The target was a putative gamma-glutamylcyclotransferase from Brassicaceae.

Target sequence: MTSSDHSPSHNVFVYGSFQEPAIVGLILECTPVIVSAQLHGFHRYRLKGRLHPCIAPSETGVINGKVLTGLTDSQLQNLDMIEGAEYERKTVEVVLTDTSQKMQVEAFIWANKDDPDMYGEWDFEEWKRLHMEKFIEASKKFIEWKKNPDGRGREEFEKFVQEDPPVA

Starting minibinder sequence: SLVERAAFYRDQLEELFEVAEEAGIDLRDPEALDILDDVIENPENYSEDEDGGISLNALMDIIFFRLFEKLLAFRERRRRQ

The two are predicted to dock like this:
């Protein structure tokens, strides 16, 4: 009997905002099984002018992150589009934190390893504290925009864009 | 139709970029426009259905995620000034 599964299962190591299940569910429309993992040989950088991290090779680096398991081809393609041309998707080896098992997974690595915008160390707990609620709030406003982008949804989104942020 | 919806979203997105620019916020994202252009030019590769392929609804969520990251980054930079 022929299997009807035309979408191979993909496993992706995430190290930024996609470590948060609420973000994954909102953007990818799925609730994958998520397991903790470490990626060795890479460092997780901040990027000037960005809220998201990137990773690039570093002999002594260790990154604590998560593996999103069981993604479809189309979900992986969605991640490709979110990450864009600034990242290259590559197969890497991670160590699952709970089992110490090694696993081959996909990861998004910064394409320009000599990018002068890479600096410091990106911190997930800091990102959660400072930015996560605003991301979730903004996504809800965009959902309304999608429903009615030339009426109420547009008005609400334009208002949000023009919102008076605290200024220094 | 799919093409008509993608073209509509593309026009609305261009207007959003203009509104943001007038407010001093650079949200313009060429890759987002390229995604919609591909839907318009190659509609056979896309779907309006819930998953089983790449849907316009999912693409708009992707585009939005990119735009909101830019907006929040911009607001954070203004806050620090």

All structures and binding outcomes here were computed predictions, not measurements.

The first step made the binder replacements N57→D and F68→K. In helix 3, N57 had hydrogen-bonded to target K146, and F68 had rested against target A138 and F160. The variant was predicted to bind less tightly than the running best, the starting design. It could not be placed reliably on the target, so no contacts explained the decline.

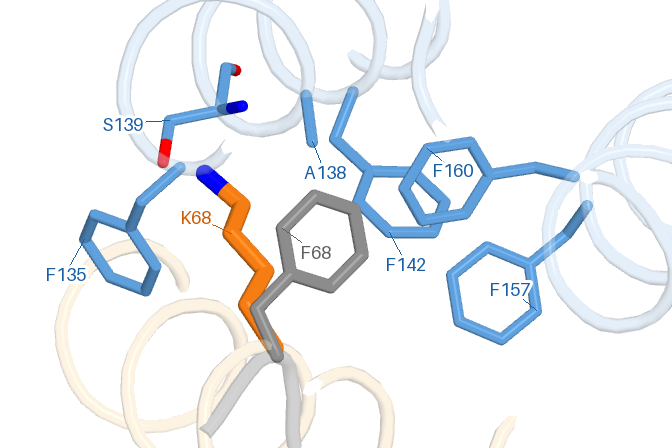
F68→K near target A138, S139 and F160, with the old side chain gray, the new one orange and target residues blue. Only one of the repeated predictions is pictured each time, with dashes for its possible hydrogen bonds; some don't hold up in repeat predictions, and the text doesn't count them.

Step 2 combined V19→R, R66→M and Q81→M. Binder V19 had touched target E158 and Q162, R66 had hydrogen-bonded to the backbone of target M81 and I82, and Q81 had lacked a steady partner. Introducing these brought a decline in predicted binding. No dependable structure emerged, but methionine's inability to donate arginine's hydrogen bonds may have contributed.

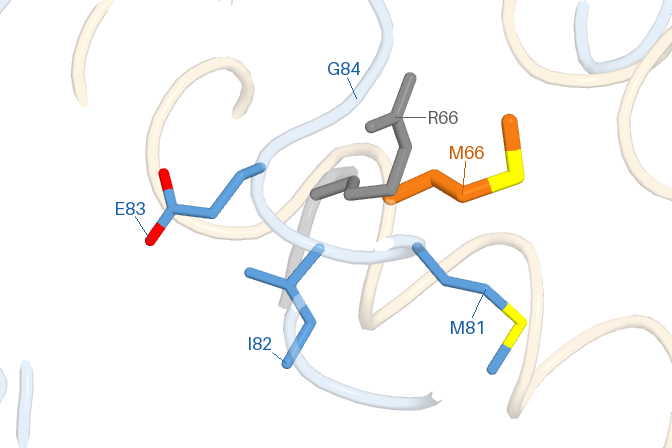
R66→M beside target M81 and I82.

Step 3 tried L13→P, L16→K and F64→P. Binder L13 had grazed target W145, L16 had met target F157, and F64 had contacted target A138, S139, F142 and F157. This binder was predicted to underperform the running best. Its placement was uncertain, and the prolines plausibly disrupted helices 1 and 3.

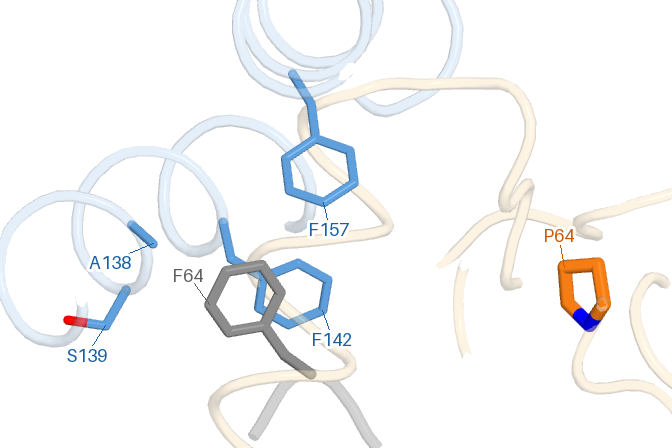
F64→P, overlaid on the earlier pose, with target A138, S139, F142 and F157.

Step 4 paired A23→K, where the binder had brushed target Q162, with F68→K, beside target A138 and F160. The complex was predicted to hold less tightly than the running best. With no trustworthy pose, the cause remained open.

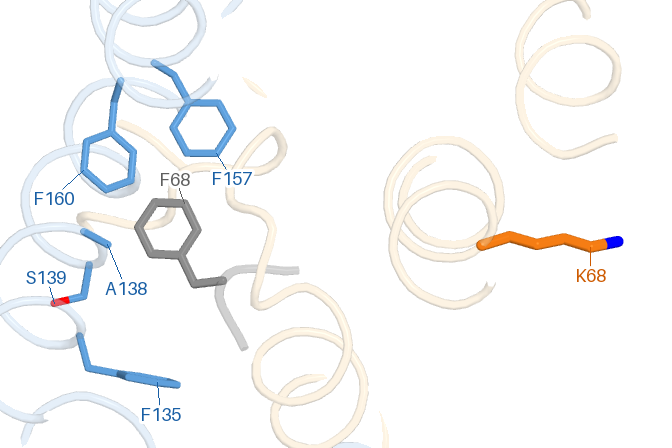
F68→K, overlaid on the earlier pose, with target A138 and F160.

Step 5 made E31→M and F65→S. Binder E31 had skimmed target G84 and A85, whereas F65 had nestled among target F18, I27, I82 and F135. The result was a drop in predicted binding. The new contacts were unresolved, but a small, polar serine would probably fill that hydrophobic pocket poorly.

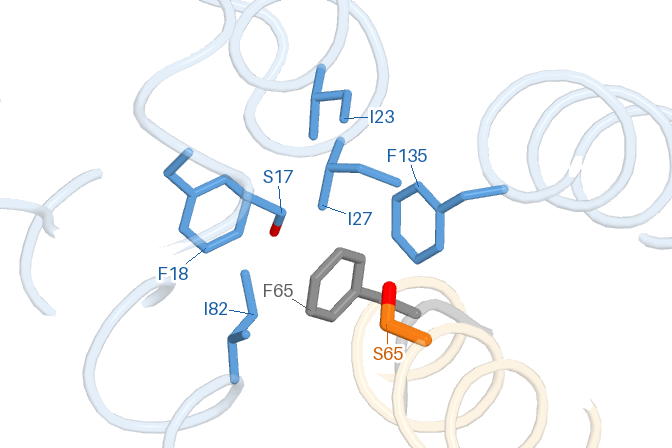
F65→S among target F18, I27, I82 and F135.

Step 6 introduced Y9→R and R75→Y. Binder Y9 had lain against target W145, K146 and P149, hydrogen-bonding to the K146 backbone, while R75 had bonded to the backbone of target F160. The variant fell short of the running best in predicted binding. It found no clear pose, and either backbone bond might have been lost.

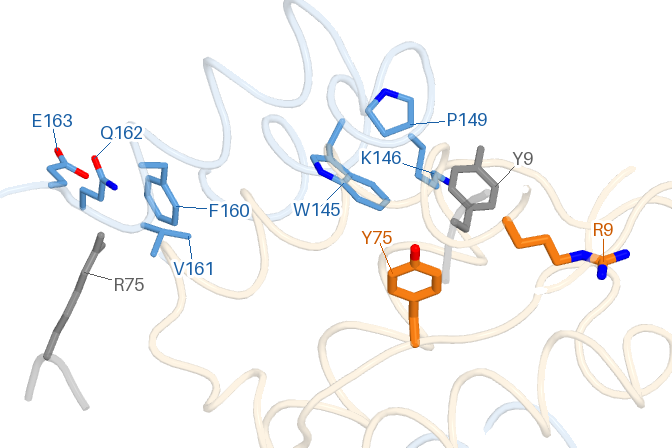
Y9→R and R75→Y, overlaid on the earlier pose, with target W145, K146 and F160.

Step 7 tested E50→A and D61→Y. Both binder acids had sat near target E29, and D61 had formed a salt bridge with target K146. The complex was predicted to be weaker than the running best. Its geometry was uncertain, but losing the bridge may have outweighed any relief of repulsion.

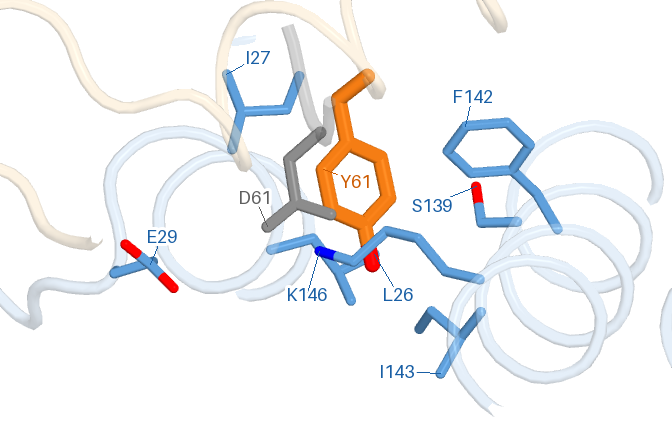
D61→Y near target E29 and K146.

Step 8 combined L16→Q and N57→D, where the binder had touched target F157 and hydrogen-bonded to target K146, respectively. Introducing them improved predicted binding, and this became the running best. Q16 kept target F157 and added a hydrogen bond to target E158, while D57 formed a salt bridge with target K146 despite the nearby target E29. Either polar pairing could have supplied the gain.

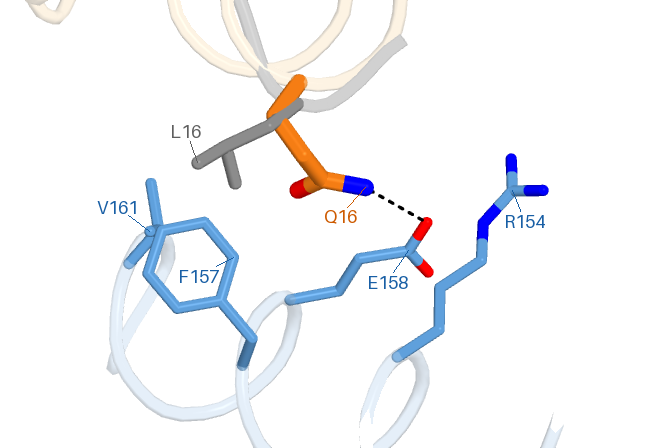
L16→Q beside target F157 and E158.

Step 9 added Y9→A, E50→R and L59→F to that design. Binder Y9 had contacted target W145 and P149, E50 had lacked a steady partner, and L59 had met target M81. This binder was predicted to underperform the running best by far. No reliable pose formed; removing the tyrosine ring or crowding target M81 were possible causes.

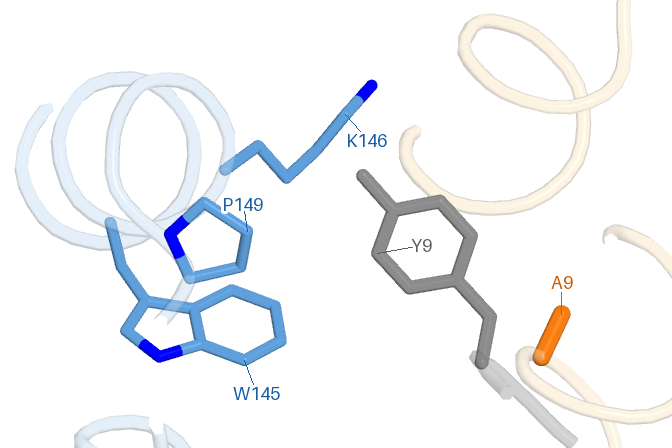
Y9→A beside target W145, K146 and P149.

Step 10 made I54→A and F64→D. Binder I54 had touched target Q77, and F64 had lain among target F142, W145 and F157. The variant was predicted to bind less tightly than the running best. A54 lost its contact, D64 formed salt bridges with target K146 and R152, and the binder shifted, shedding contacts at its F8 and Y9. The new charge pairs apparently could not repay the lost packing.

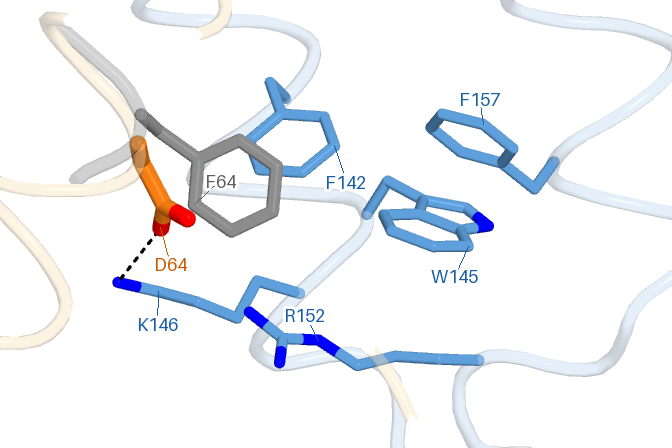
F64→D among target F142, W145, K146 and R152.

Step 11 tried R5→Q, A23→K and I25→V. Of the old binder residues, only I25 had reached the target, grazing its V161. These brought essentially no shift in predicted binding and were not kept. Q5 made no steady contact, and K23 and V25 only brushed target Q162 and V161, probably too lightly to matter.

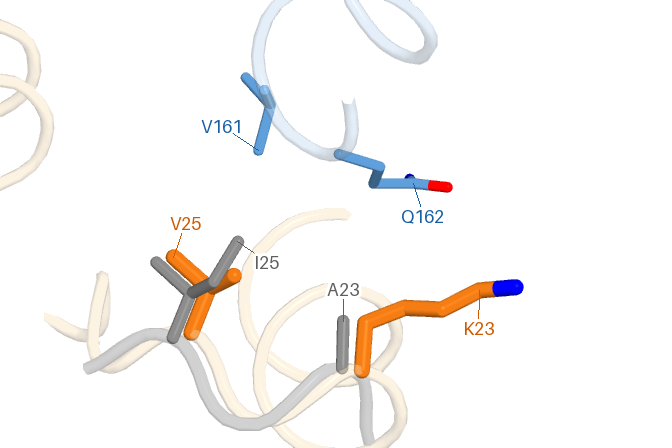
I25→V and A23→K near target V161 and Q162.

Step 12 paired I54→W, next to target Q77, with F65→S, in the pocket of target F18, I23, I27, I82 and F135. The binder trailed the running best by a wide margin in predicted binding. It could not be positioned with confidence. Both variants carrying S65 had fared poorly, suggesting a need for the ring, though neither isolated it.

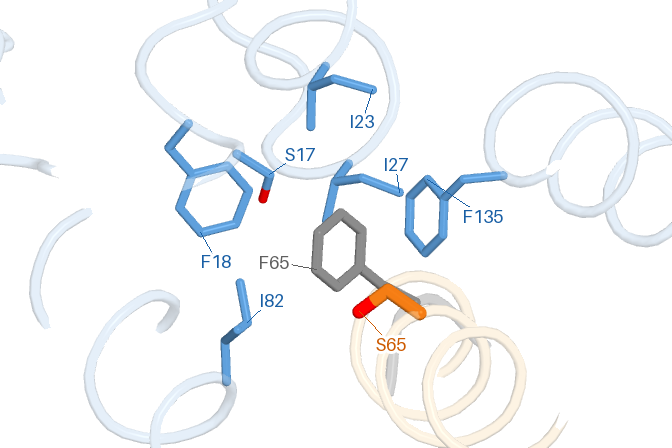
F65→S among target F18, I23, I27, I82 and F135.

Step 13 introduced Q16→Y and I54→Y. Binder Q16 had contacted target F157 and hydrogen-bonded to target E158, and I54 had touched target Q77. The modelled complex held less tightly than the running best. Y54 gained a hydrogen bond to target Q77, and Y16 leaned on target R154 and F157. However, the bond to target E158 and binder D57's salt bridge disappeared, perhaps the greater cost.

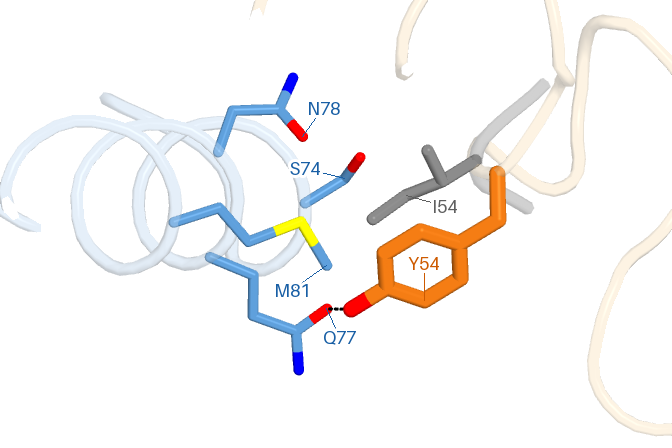
I54→Y beside target Q77 and M81.

Step 14 combined F68→K and K70→R. Binder F68 had contacted target F135, A138, S139, F142, F157 and F160, while K70 had lacked a steady partner. The pair gave a large improvement in predicted binding and was carried forward. K68 lay along target F135, A138 and F142 and hydrogen-bonded to target S139; R70 made no steady contact. Lysine's nonpolar stem and polar tip seemed to suit this patch, but only in context: the variant of step 1 had also carried K68, lacking just Q16 and R70.

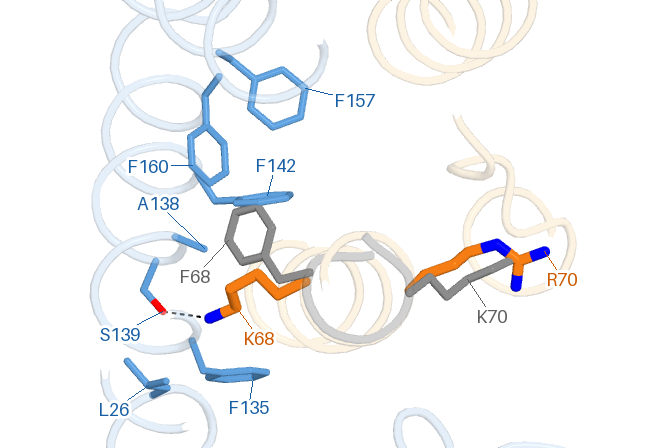
F68→K and K70→R with target F135, A138, S139 and F142.

Step 15 made A23→K, I25→V and E31→A. Binder A23 had grazed target Q162, I25 had rested on target V161 and Q162, and E31 had skimmed target G84 and A85. This binder was predicted to outbind the running best and replaced it. K23 settled against target Q162, V25 kept target V161, A31 had no steady partner, and binder Y9 regained target W145. Since K23 and V25 had brought no gain in step 11, the accompanying replacements or the changed background probably mattered.

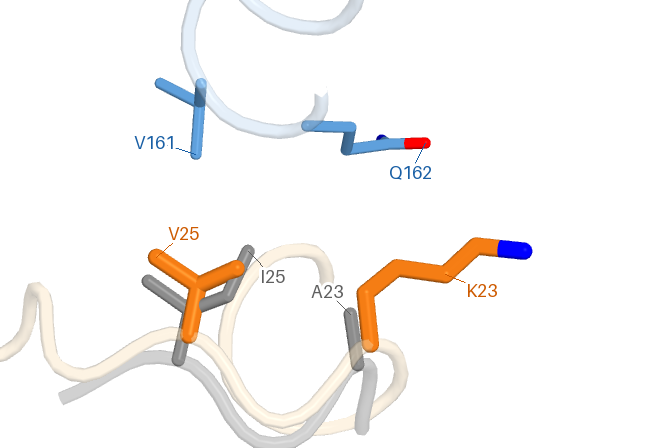
I25→V and A23→K beside target V161 and Q162.

Step 16 tested D57→E and R77→E. Binder D57 had paired with target K146, and R77 had hydrogen-bonded to the backbone of target G49. The complex was predicted to be looser than the running best. E57 preserved the salt bridge, but E77 lost contact, and binder R78 lost its bridge to target D164. Charge reversal at position 77 therefore seemed the likelier cause.

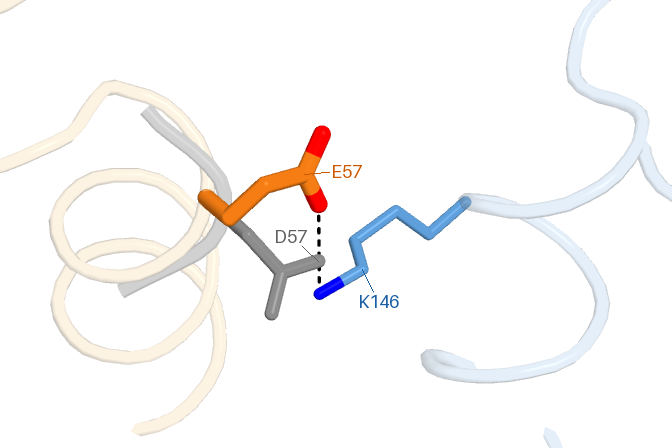
D57→E beside target K146.

Step 17 paired F8→I and L71→R. Binder F8 had covered target P149 and D150, and L71 had touched target F160. Introducing them brought a steep decline in predicted binding. I8 scarcely reached target P149, whereas R71 hydrogen-bonded to the backbone of target F160, V161 and E163 and formed a salt bridge with target D164. Lost helix 1 packing, or the cost of stripping water from arginine, may have outweighed those bonds.

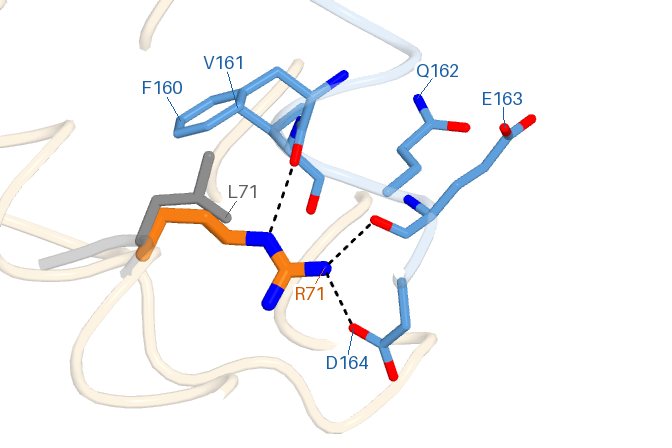
L71→R near target F160, V161, E163 and D164.

Step 18 made the reversions Q16→L and K68→F, at binder residues that had hydrogen-bonded to target E158 and S139, respectively. This binder was predicted to underperform the running best greatly. No dependable pose emerged, but neither restored side chain could make those bonds, suggesting that one or both mattered.

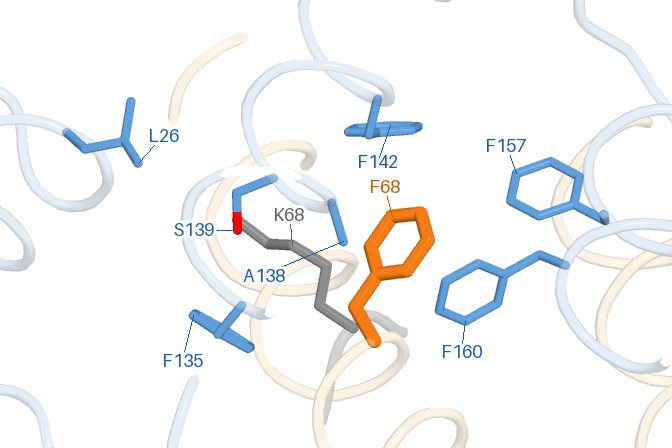
K68→F among target F135, A138, S139 and F142.

The overall best came from step 15. It carried L16→Q, A23→K, I25→V, E31→A, N57→D, F68→K and K70→R, had a confidently modelled interface, and was predicted to bind far better than the start.

Final sequence: SLVERAAFYRDQLEEQFEVAEEKGVDLRDPAALDILDDVIENPENYSEDEDGGISLDALMDIIFFRLKERLLAFRERRRRQ

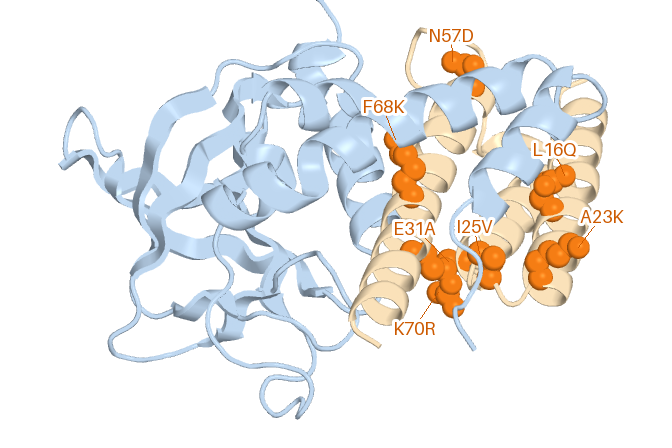
The whole final complex, with the target pale blue, the binder pale orange and side chains differing from the start as orange spheres.

The predictions favored aromatic binder residues against the target's hydrophobic surfaces. In helix 3, F65 filled the pocket around target F18 and I82, and F64 met target F142 and W145. In helix 1, F8 and Y9 lay along the target stretch from W145 to D150.

Around these, the predictions favored well-placed polar side chains: glutamine at binder position 16 for target E158, aspartates at 57 and 61 for target K146, and lysine at 68 for target S139, provided it came with binder Q16 and R70. Binder arginines at 66, 75 and 77 supplied hydrogen bonds to the target backbone. Because replacements always came in groups, these individual preferences remained inferences. The predictions disfavored variants with prolines in the helices, with those aromatic rings removed, or with an acid at binder position 77, and extra salt bridges did not rescue designs that had given up aromatic packing.